# Reading a Nanobody Interface: Changes Against Peptidyl-prolyl cis-trans Isomerase C

The target is peptidyl-prolyl cis-trans isomerase C, possibly one domain of it, and the binder is a nanobody. Residues are numbered sequentially along each chain.

Target sequence: MANKVKASHILVDKHSQAEKIHDQVTKHNFSNLAKNFSTCPSRKKGGNLGEFGRGQMVKEFDKVVFAMEVGEISKPVKTKFGYHIIMRTK

Starting nanobody: EVQLAESGGGLVEPGGSLRLSCAASGRLSDYPGVGWGRQAPGKQRELVATISRDGGTDYVDSVKGRFTISRDNAKNTVYLQMNSLKPEDTAVYYCNASKLSEGAAVQDSWGQGTQVTVSS

A model of the two together, with the target as the first chain:
């Protein structure tokens, strides 16, 4: 069982904004949407977070990403930082 | 780096109320995550209430319905209204401001804490 994943995310402040992004996001346009809309510094790398293990991200993010399939894009995930759209890439 | 100063703690009877305040030396708007944590004797510190930049709140189950977090942007201040206090709420309460690094690692700032004691 892999203890590490690779993922990207788009972080926005409002739920309605996250819903609109989720409605249009694909694996192809994810990076561009992150660069255009994300409030996280990872936007500079298209939302790419690299590889990480359990417990390295906030709890709500961690719970979702480790339950995702490779290639899956999540529904909006609420954390204290706002709303995340997560794509697991490995 | 923001510096945080808590006030409003004290001794209160069960069922009572207290209002905690947290004054920030910097702009809280630079920190999308703001909240209150507490540390009871012999336990690890836990976040109990958070408020995001857009005003969305979240609470742990043990305080939901009893505690209310709010912020006053004009005063650069965060509040925790604590009602219906129980002995198990006894702890040092800490203000927290959080942001994410480029790799989405959490970068926390914590205050020095204010003691809340609930005893009959």
């Amino acid at each position: 069982m892999a203890n590490k994943v690779k993922a990207s995310h788009i972080l926005v402040d409002k739920h309605s904004q996250a819903e609109k992004i989720h409605d249009q996001v694909t694996k192809h346009n994810f990076s561009n949407l992150a660069k255009n809309f994300s409030t996280c510094p990872s936007r500079k790398k298209g939302g790419n977070l690299g590889e990480f293990g359990r417990g390295q991200m906030v709890k709500e993010f961690d719970k979702v990403v480790f339950a995702m399939e490779v290639g899956e894009i999540s529904k909006p995930v609420k954390t204290k930082f706002g709303y995340h759209i997560i794509m697991r890439t490995k | 780096e923001v510096q945080l100063a808590e006030s409003g703690g004290g001794l209160v009877e069960p069922g009572g109320s207290l209002r905690l305040s947290c004054a920030a030396s910097g702009r809280l708007s630079d920190y999308p995550g703001v909240g209150w944590g507490r540390q009871a004797p012999g336990k690890q510190r836990e976040l109990v209430a958070t408020i995001s930049r857009d005003g969305g709140t979240d609470y742990v189950d043990s305080v939901k319905g009893r505690f209310t977090i709010s912020r006053d942007n004009a005063k650069n201040t965060v509040y925790l209204q604590m009602n219906s206090l129980k002995p198990e709420d006894t702890a040092v309460y800490y203000c927290n401001a959080s942001k994410l690094s480029e790799g989405a690692a959490v970068q926390d700032s914590w205050g020095q804490g204010t003691q809340v004691t609930v005893s009959s």

All structures and binding outcomes here are computed predictions, not measurements, so whether any design really binds is unknown.

## Glycine 33 to alanine

Does changing glycine 33 to alanine, in CDR1, retain, exceed or fall short of the predicted binding of the starting design?

It exceeds it: the variant is predicted to bind better and becomes the working design. Gly33 only grazes the target's Lys80 and Phe81, which sit in a loop. Ala33 rests firmly against both. The likely reason is the added methyl group, a small nonpolar surface that suits the aromatic ring of Phe81.

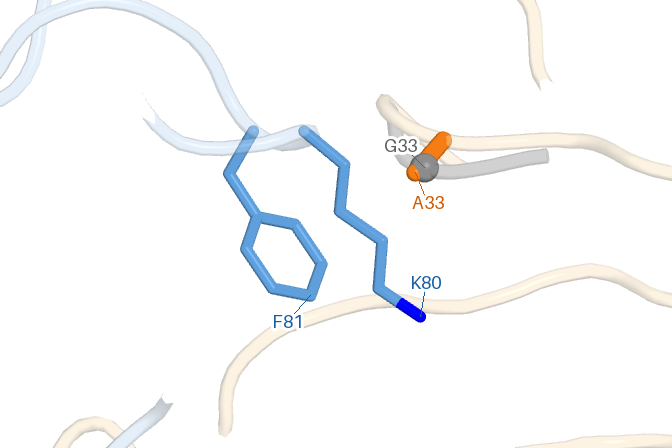
Glycine 33 to alanine, with the old side chain in gray, the new one in orange and the target's Lys80 and Phe81 in blue. Here and below, any dashes link polar atoms that lie close in one sampled model; the discussion ignores those that don't recur across predictions.

## Serine 98 to alanine

Should serine 98 to alanine, in CDR3, be avoided?

Not necessarily; the change is predicted to be neutral, and the working design stays as it is. Ser98 hydrogen-bonds to the target's Lys80 and sits against Phe81. Ala98 cannot make that side-chain hydrogen bond but keeps the contact with Phe81. The even result suggests that the hydrogen bond adds little to the modelled binding, while a small side chain beside Phe81 is acceptable.

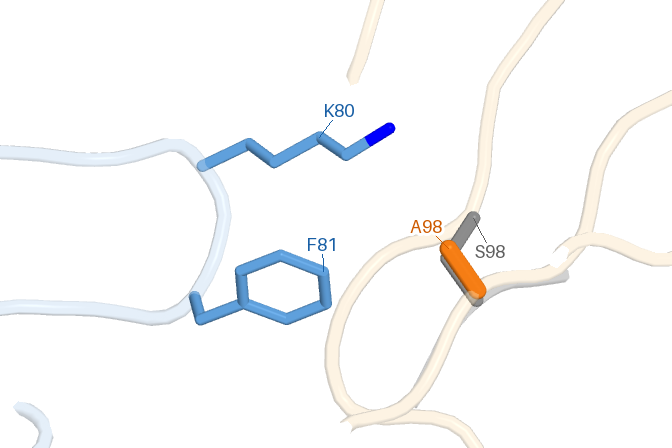
Serine 98 to alanine, shown with the target's Lys80 and Phe81.

## Aspartate 54 to asparagine

In terms of predicted binding, is aspartate 54 to asparagine, in CDR2, an improvement or a regression over the working design?

A regression: binding is predicted to be worse, and the change is dropped. Asp54 lies against the target's Asp13, in a loop, and Asn54 does the same. The contacts therefore do not explain the drop. Removing a negative charge next to Asp13 might even have been expected to help, which makes this a useful warning against judging a change by one neighbor alone.

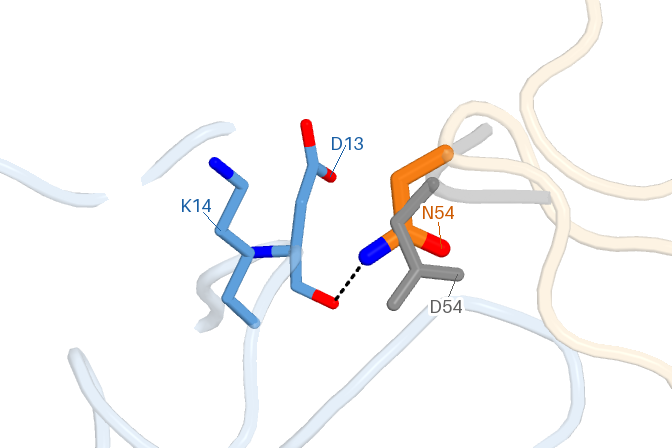
Aspartate 54 to asparagine, shown with the target's Asp13 and Lys14.

## Serine 101 to alanine

Could serine 101 to alanine, in CDR3, give the binder a tighter hold on the target?

No, the model expects a looser hold, and the working design keeps its serine. Ser101 makes only slight contact with the target's Cys40 and Pro41, and Ala101 touches the same two residues just as lightly. Nothing in these contacts accounts for the loss. The change does remove a polar hydroxyl group, but no hydrogen bond to the target is seen there beforehand.

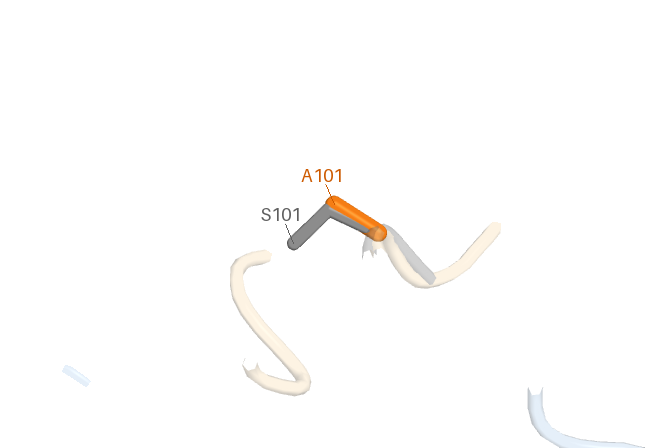
Serine 101 to alanine, where no target residue is close enough to be drawn.

## Proline 32 to glycine with leucine 100 to glycine

Will the target be bound less tightly after two changes made together, proline 32 to glycine in CDR1 and leucine 100 to glycine in CDR3?

Yes, far less tightly, according to the prediction, and neither change is kept. In the working design, Pro32 sits against the target's Phe81, while Leu100 covers both Phe81 and Cys40. With two glycines, the model no longer places the binder reliably. A plausible reason is the loss of nonpolar side chains around Phe81. Because the changes arrive together, the damage cannot be divided between them.

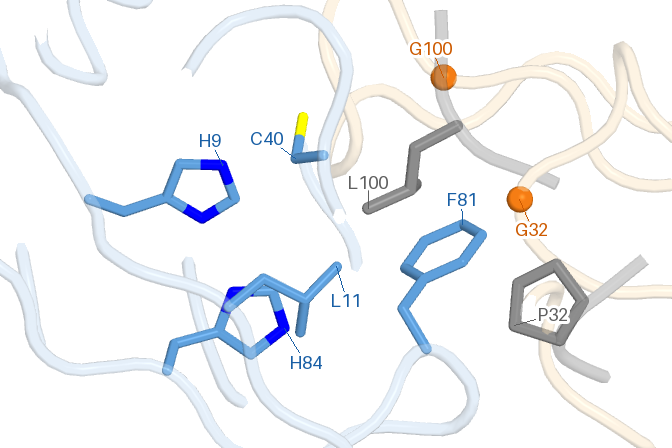
Proline 32 to glycine and leucine 100 to glycine, shown with the target's His9, Leu11, Cys40, Phe81 and His84.

## Serine 101 to lysine

Does serine 101 to lysine strengthen or weaken the predicted complex with the target?

It weakens it, and the working design again keeps Ser101. Lysine is longer and positively charged, yet it too makes only glancing contact with the target's Cys40 and Pro41. The contacts leave the result unexplained. Alanine and lysine differ greatly in size and charge, but both are predicted to be worse here. What they share is the loss of serine's hydroxyl, so that group may matter in a way the contacts do not show.

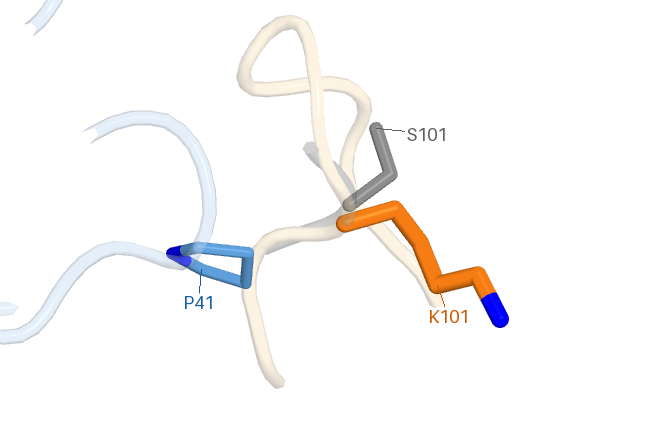
Serine 101 to lysine, shown with the target's Pro41.

## Glutamate 102 to tyrosine

Does the variant with glutamate 102 changed to tyrosine, in CDR3, retain, exceed or fall short of the working design's predicted binding?

It falls short, so the glutamate stays. Glu102 rests against Pro41, in a helix of the target, and Tyr102 preserves that contact. What disappears is the negative charge. The same helix carries Lys44 and Lys45, so an acidic side chain probably suits this positively charged neighborhood better than a neutral aromatic one, even though tyrosine offers more surface.

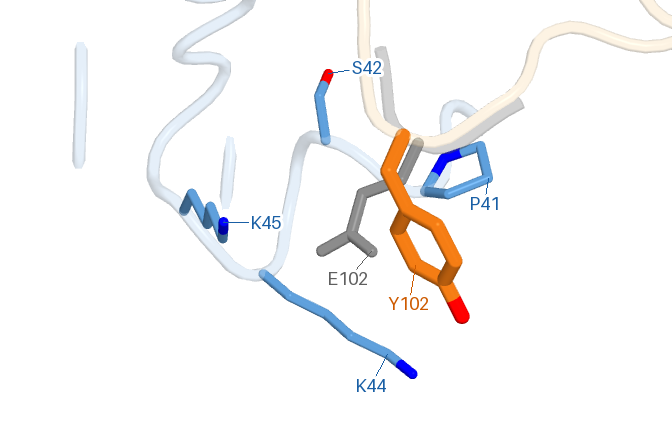
Glutamate 102 to tyrosine, shown with the target's Pro41, Ser42, Lys44 and Lys45.

## Glycine 56 to serine

Should glycine 56 to serine, in CDR2, be avoided?

No, it is predicted to boost binding, and it joins alanine 33 in the working design. Gly56 has no lasting contact with the target. Ser56 forms a hydrogen bond with Lys78, in a strand. Nearby, the binder's Ser52 also gains hydrogen bonds, one to Lys78 and one to the backbone of Lys80. The likely benefit is a small polar side chain where the target offers polar partners.

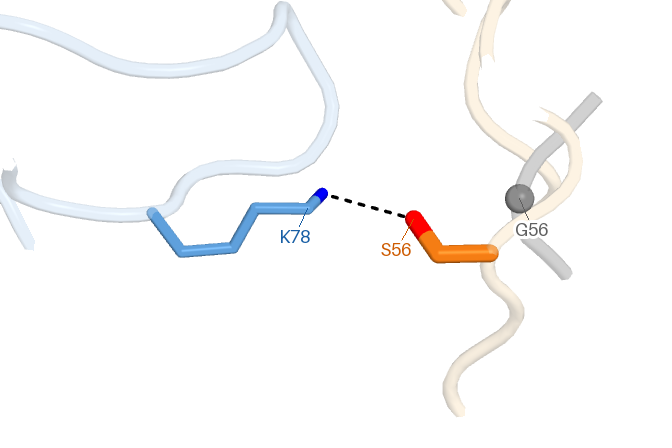
Glycine 56 to serine, shown with the target's Lys78.

## Serine 98 to leucine

In terms of predicted binding, is serine 98 to leucine an improvement or a regression over the working design?

A regression, and a large one; Ser98 remains. The serine hydrogen-bonds to the target's Lys80 and touches Phe81, but with Leu98 the model finds no dependable placement. Since alanine is tolerated here, losing the hydrogen bond is unlikely to be the whole problem. Leucine's greater bulk is the likelier cause: being nonpolar near Phe81 does not help if the side chain is too large for its place.

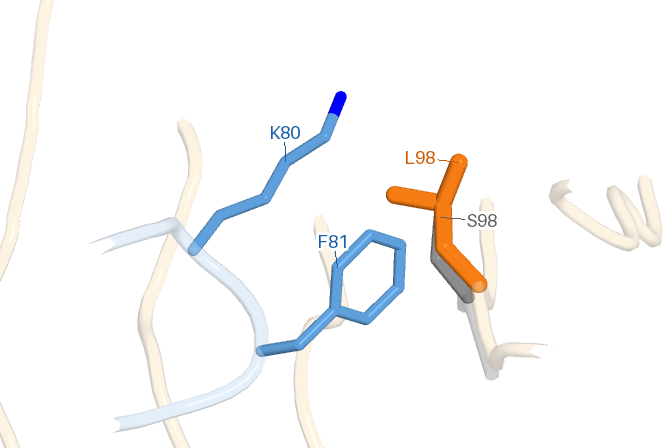
Serine 98 to leucine, shown with the target's Lys80 and Phe81.

## Arginine 53 to tyrosine

Could arginine 53 to tyrosine, in CDR2, give the binder a tighter hold on the target?

No, a much looser hold is predicted, and the arginine stays. Arg53 lies against the target's Asp13 and forms a salt bridge with it. Tyr53 keeps no stable contact with the target, and the hydrogen bond between the binder's Ser52 and Lys78 is lost as well. The simplest reading is one of charge: tyrosine is neutral and cannot replace arginine's positive partner for Asp13.

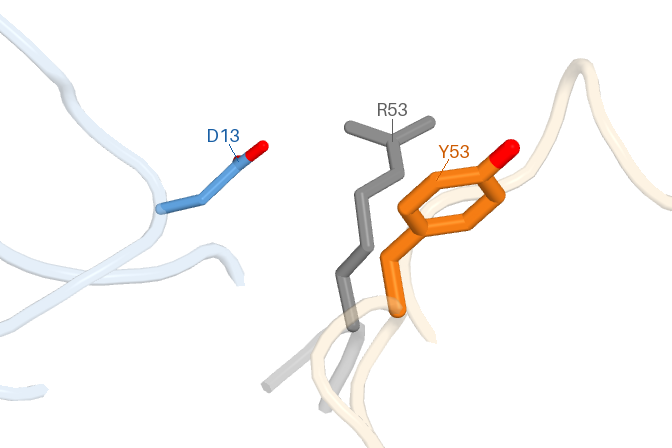
Arginine 53 to tyrosine, shown with the target's Asp13.

## Serine 98 to asparagine

Will the target be bound less tightly after serine 98 to asparagine?

Yes, far less tightly by prediction, and the working design is unchanged. Asparagine is polar, so it could in principle hydrogen-bond as serine does with Lys80. Even so, the model cannot settle on a trustworthy pose, and the contacts with Lys80 and Phe81 cannot be relied on. Asparagine and leucine differ in polarity, but both are larger than serine and alanine, so size again looks like the constraint.

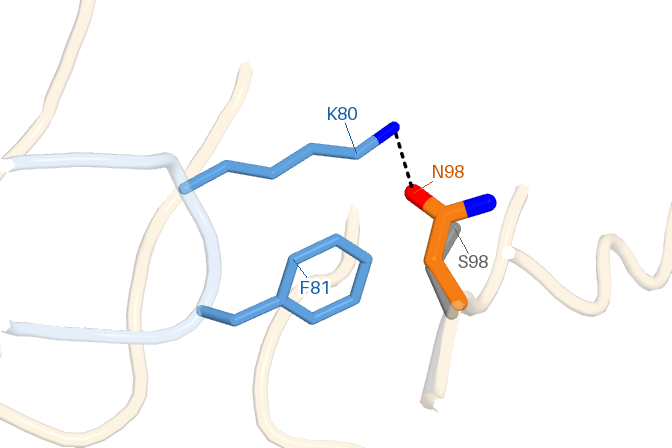
Serine 98 to asparagine, shown with the target's Lys80 and Phe81.

## Serine 56 to lysine

Does serine 56 to lysine strengthen or weaken the predicted complex with the target?

It weakens it severely, and Ser56 is retained. The serine's hydrogen bond to Lys78 gives way to a lysine side chain lying against that same target lysine. The surroundings suffer too: the binder's Ser52 loses its hydrogen bonds to Lys78 and to the backbone of Lys80, and Arg53 no longer sits against Asp13. Two like charges brought together probably repel, which would make this contact a poor exchange.

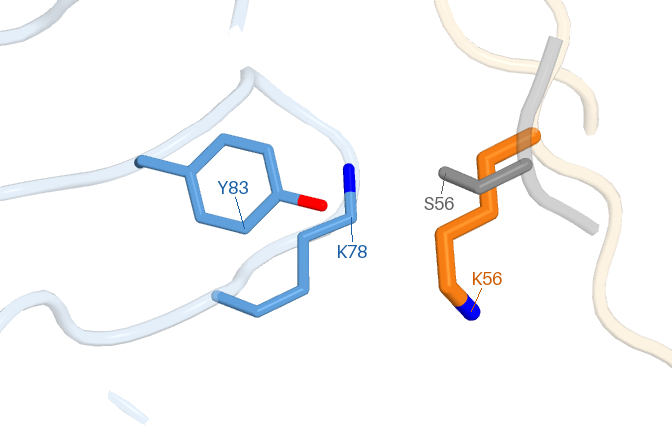
Serine 56 to lysine, shown with the target's Lys78 and Tyr83.

## Proline 32 to serine with aspartate 54 to tyrosine

Do two changes together, proline 32 to serine and aspartate 54 to tyrosine, retain, exceed or fall short of the working design's predicted binding?

They fall far short, and both are rejected. Beforehand, Pro32 sits against the target's Phe81, and Asp54 hydrogen-bonds to Tyr83, in a strand. Afterwards, the model gives no reliable pose. The pair swaps a nonpolar side chain for a polar one and an acidic one for a bulky aromatic. Either swap could be harmful, and this round cannot say which matters more.

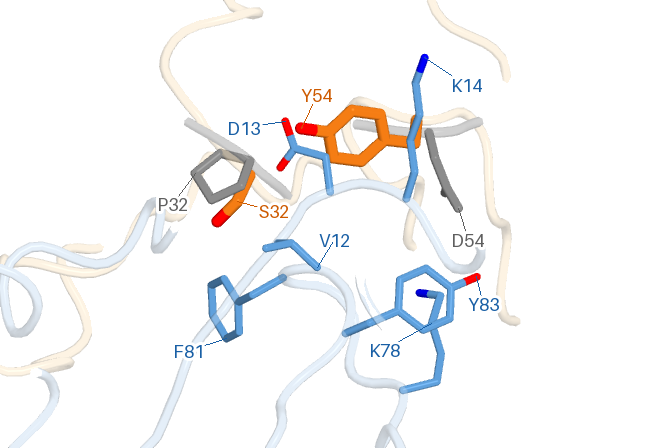
Proline 32 to serine and aspartate 54 to tyrosine, with the variant laid onto the earlier design's pose and the target's Val12, Asp13, Lys14, Lys78, Phe81 and Tyr83 drawn.

## Leucine 100 to valine

Should leucine 100 to valine be avoided?

Yes, predicted binding drops, and the leucine stays. This is surprising from the contacts alone. Val100 still touches Cys40 and Phe81 and adds Met57. Elsewhere, the binder's Glu102 gains a salt bridge with Lys44, and Ala104 reaches Phe52. The contacts thus fail to explain the result. Valine is smaller than leucine and may fill the space less well, but that is only a guess. A longer list of contacts does not guarantee a better prediction.

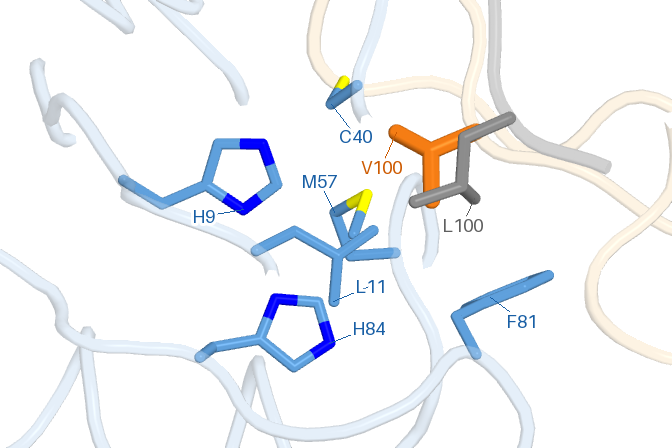
Leucine 100 to valine, shown with the target's His9, Leu11, Cys40, Met57, Phe81 and His84.

## Serine 52 to asparagine with serine 56 to methionine

In terms of predicted binding, are serine 52 to asparagine and serine 56 to methionine, both in CDR2, together an improvement or a regression?

A regression, and a large one, so both serines remain. The hydrogen bonds from Ser52 to Lys78 and to the backbone of Lys80 vanish, as does the one from Ser56 to Lys78. Asn52 merely brushes Asp13, Lys80 and Gly82, while Met56 lies against Lys78 and Tyr83. The binder's Arg53 also loses its contact and salt bridge with Asp13. New contacts from Asp54 to Asp13 and Lys14, and a salt bridge from Asp108 to Lys80, apparently do not compensate. The two changes cannot be judged separately.

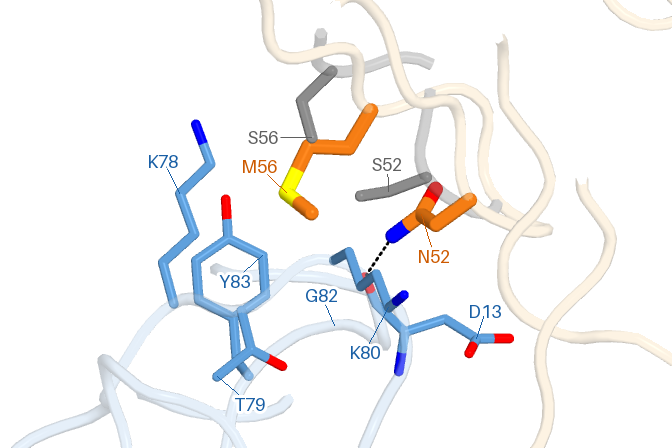
Serine 52 to asparagine and serine 56 to methionine, shown with the target's Asp13, Lys78, Thr79, Lys80, Gly82 and Tyr83.

## Glycine 103 to alanine

Could glycine 103 to alanine, in CDR3, give the binder a tighter hold on the target?

No, the hold is predicted to stay about the same, and the working design keeps its glycine. Gly103 makes light contact with the target's Leu49, in a strand, and Met57, in a loop. Ala103 touches both to a similar degree. The extra methyl group seems to be tolerated without adding useful contact.

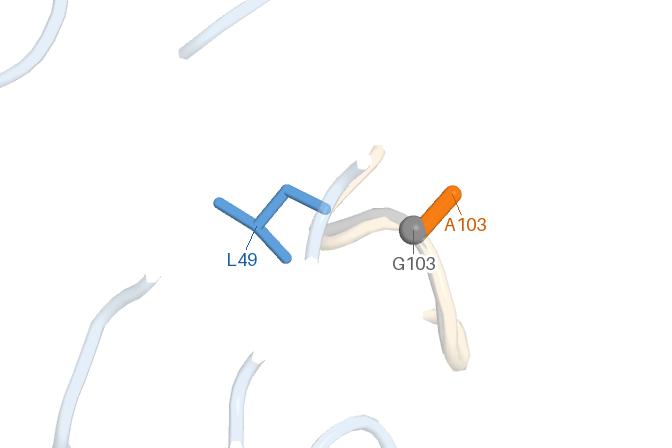
Glycine 103 to alanine, shown with the target's Leu49.

## Lysine 99 to arginine with alanine 105 to arginine

Will the target be bound less tightly after two CDR3 changes made together, lysine 99 to arginine and alanine 105 to arginine?

No, more tightly by prediction, and both enter the working design. Residue 99 keeps its positive charge and its faint contact with Phe81. Residue 105 changes more: Ala105 has no lasting contact with the target, whereas Arg105 lies along Gln56 and Met57, in a loop. That longer reach may explain the gain, but the pair is not separated, so the credit stays shared.

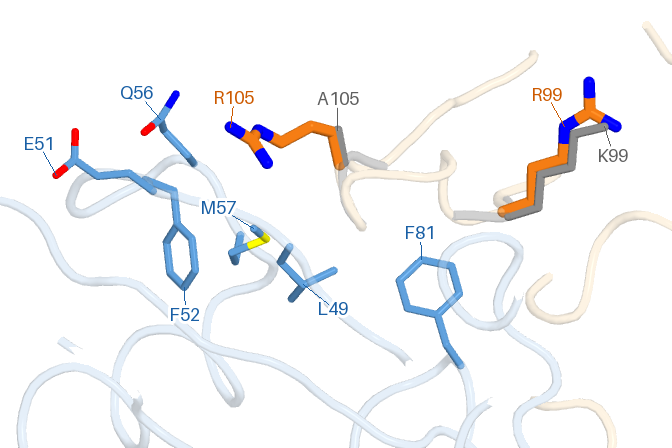
Lysine 99 to arginine and alanine 105 to arginine, shown with the target's Leu49, Glu51, Phe52, Gln56, Met57 and Phe81.

## The final design

That completes the rounds, and the working design is now the overall best. It carries alanine 33, serine 56, arginine 99 and arginine 105, and is predicted to bind far better than the starting nanobody.

Final nanobody: EVQLAESGGGLVEPGGSLRLSCAASGRLSDYPAVGWGRQAPGKQRELVATISRDGSTDYVDSVKGRFTISRDNAKNTVYLQMNSLKPEDTAVYYCNASRLSEGARVQDSWGQGTQVTVSS

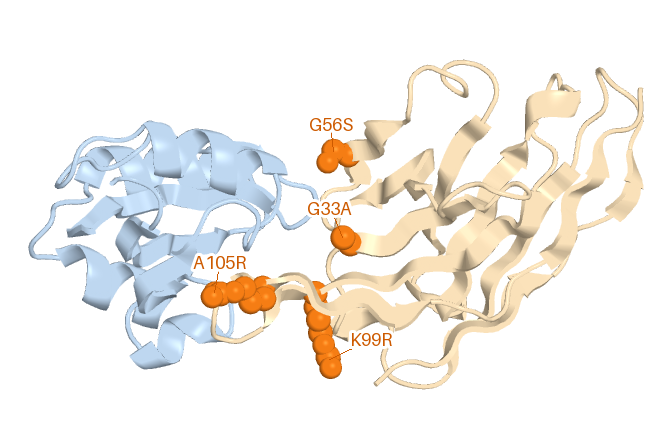
The whole final complex, with the target in pale blue, the binder in pale orange and the side chains that differ from the start as orange spheres.

## What this target wants from a binder

The predictions favor a nonpolar grip on the target's Phe81. Ala33 improves on glycine there, and Leu100 is preferred over valine. Pro32 and Val106 also touch Phe81, but proline is replaced only in paired changes and Val106 is never tested. Residue 98, beside the same ring, should stay small: serine and alanine perform alike, while leucine and asparagine do badly.

In CDR2, the predictions favor a positive charge at Arg53 to meet Asp13, and a small polar serine at 56 near Lys78. Lysine at 56 is best avoided. Keeping Ser52, which hydrogen-bonds to the backbone of Lys80, also looks sensible, though its replacement is tested only alongside another change. Asp54 is worth keeping too, for reasons the contacts leave unclear.

In CDR3, an acidic Glu102 suits the lysine-bearing helix, and in the final model it forms a salt bridge with Lys44. Ser101 is favored without a visible reason, and residue 103 accepts glycine or alanine. Arginine at 105 is promising for reaching Gln56 and Met57, with the caution that it arrives together with arginine 99.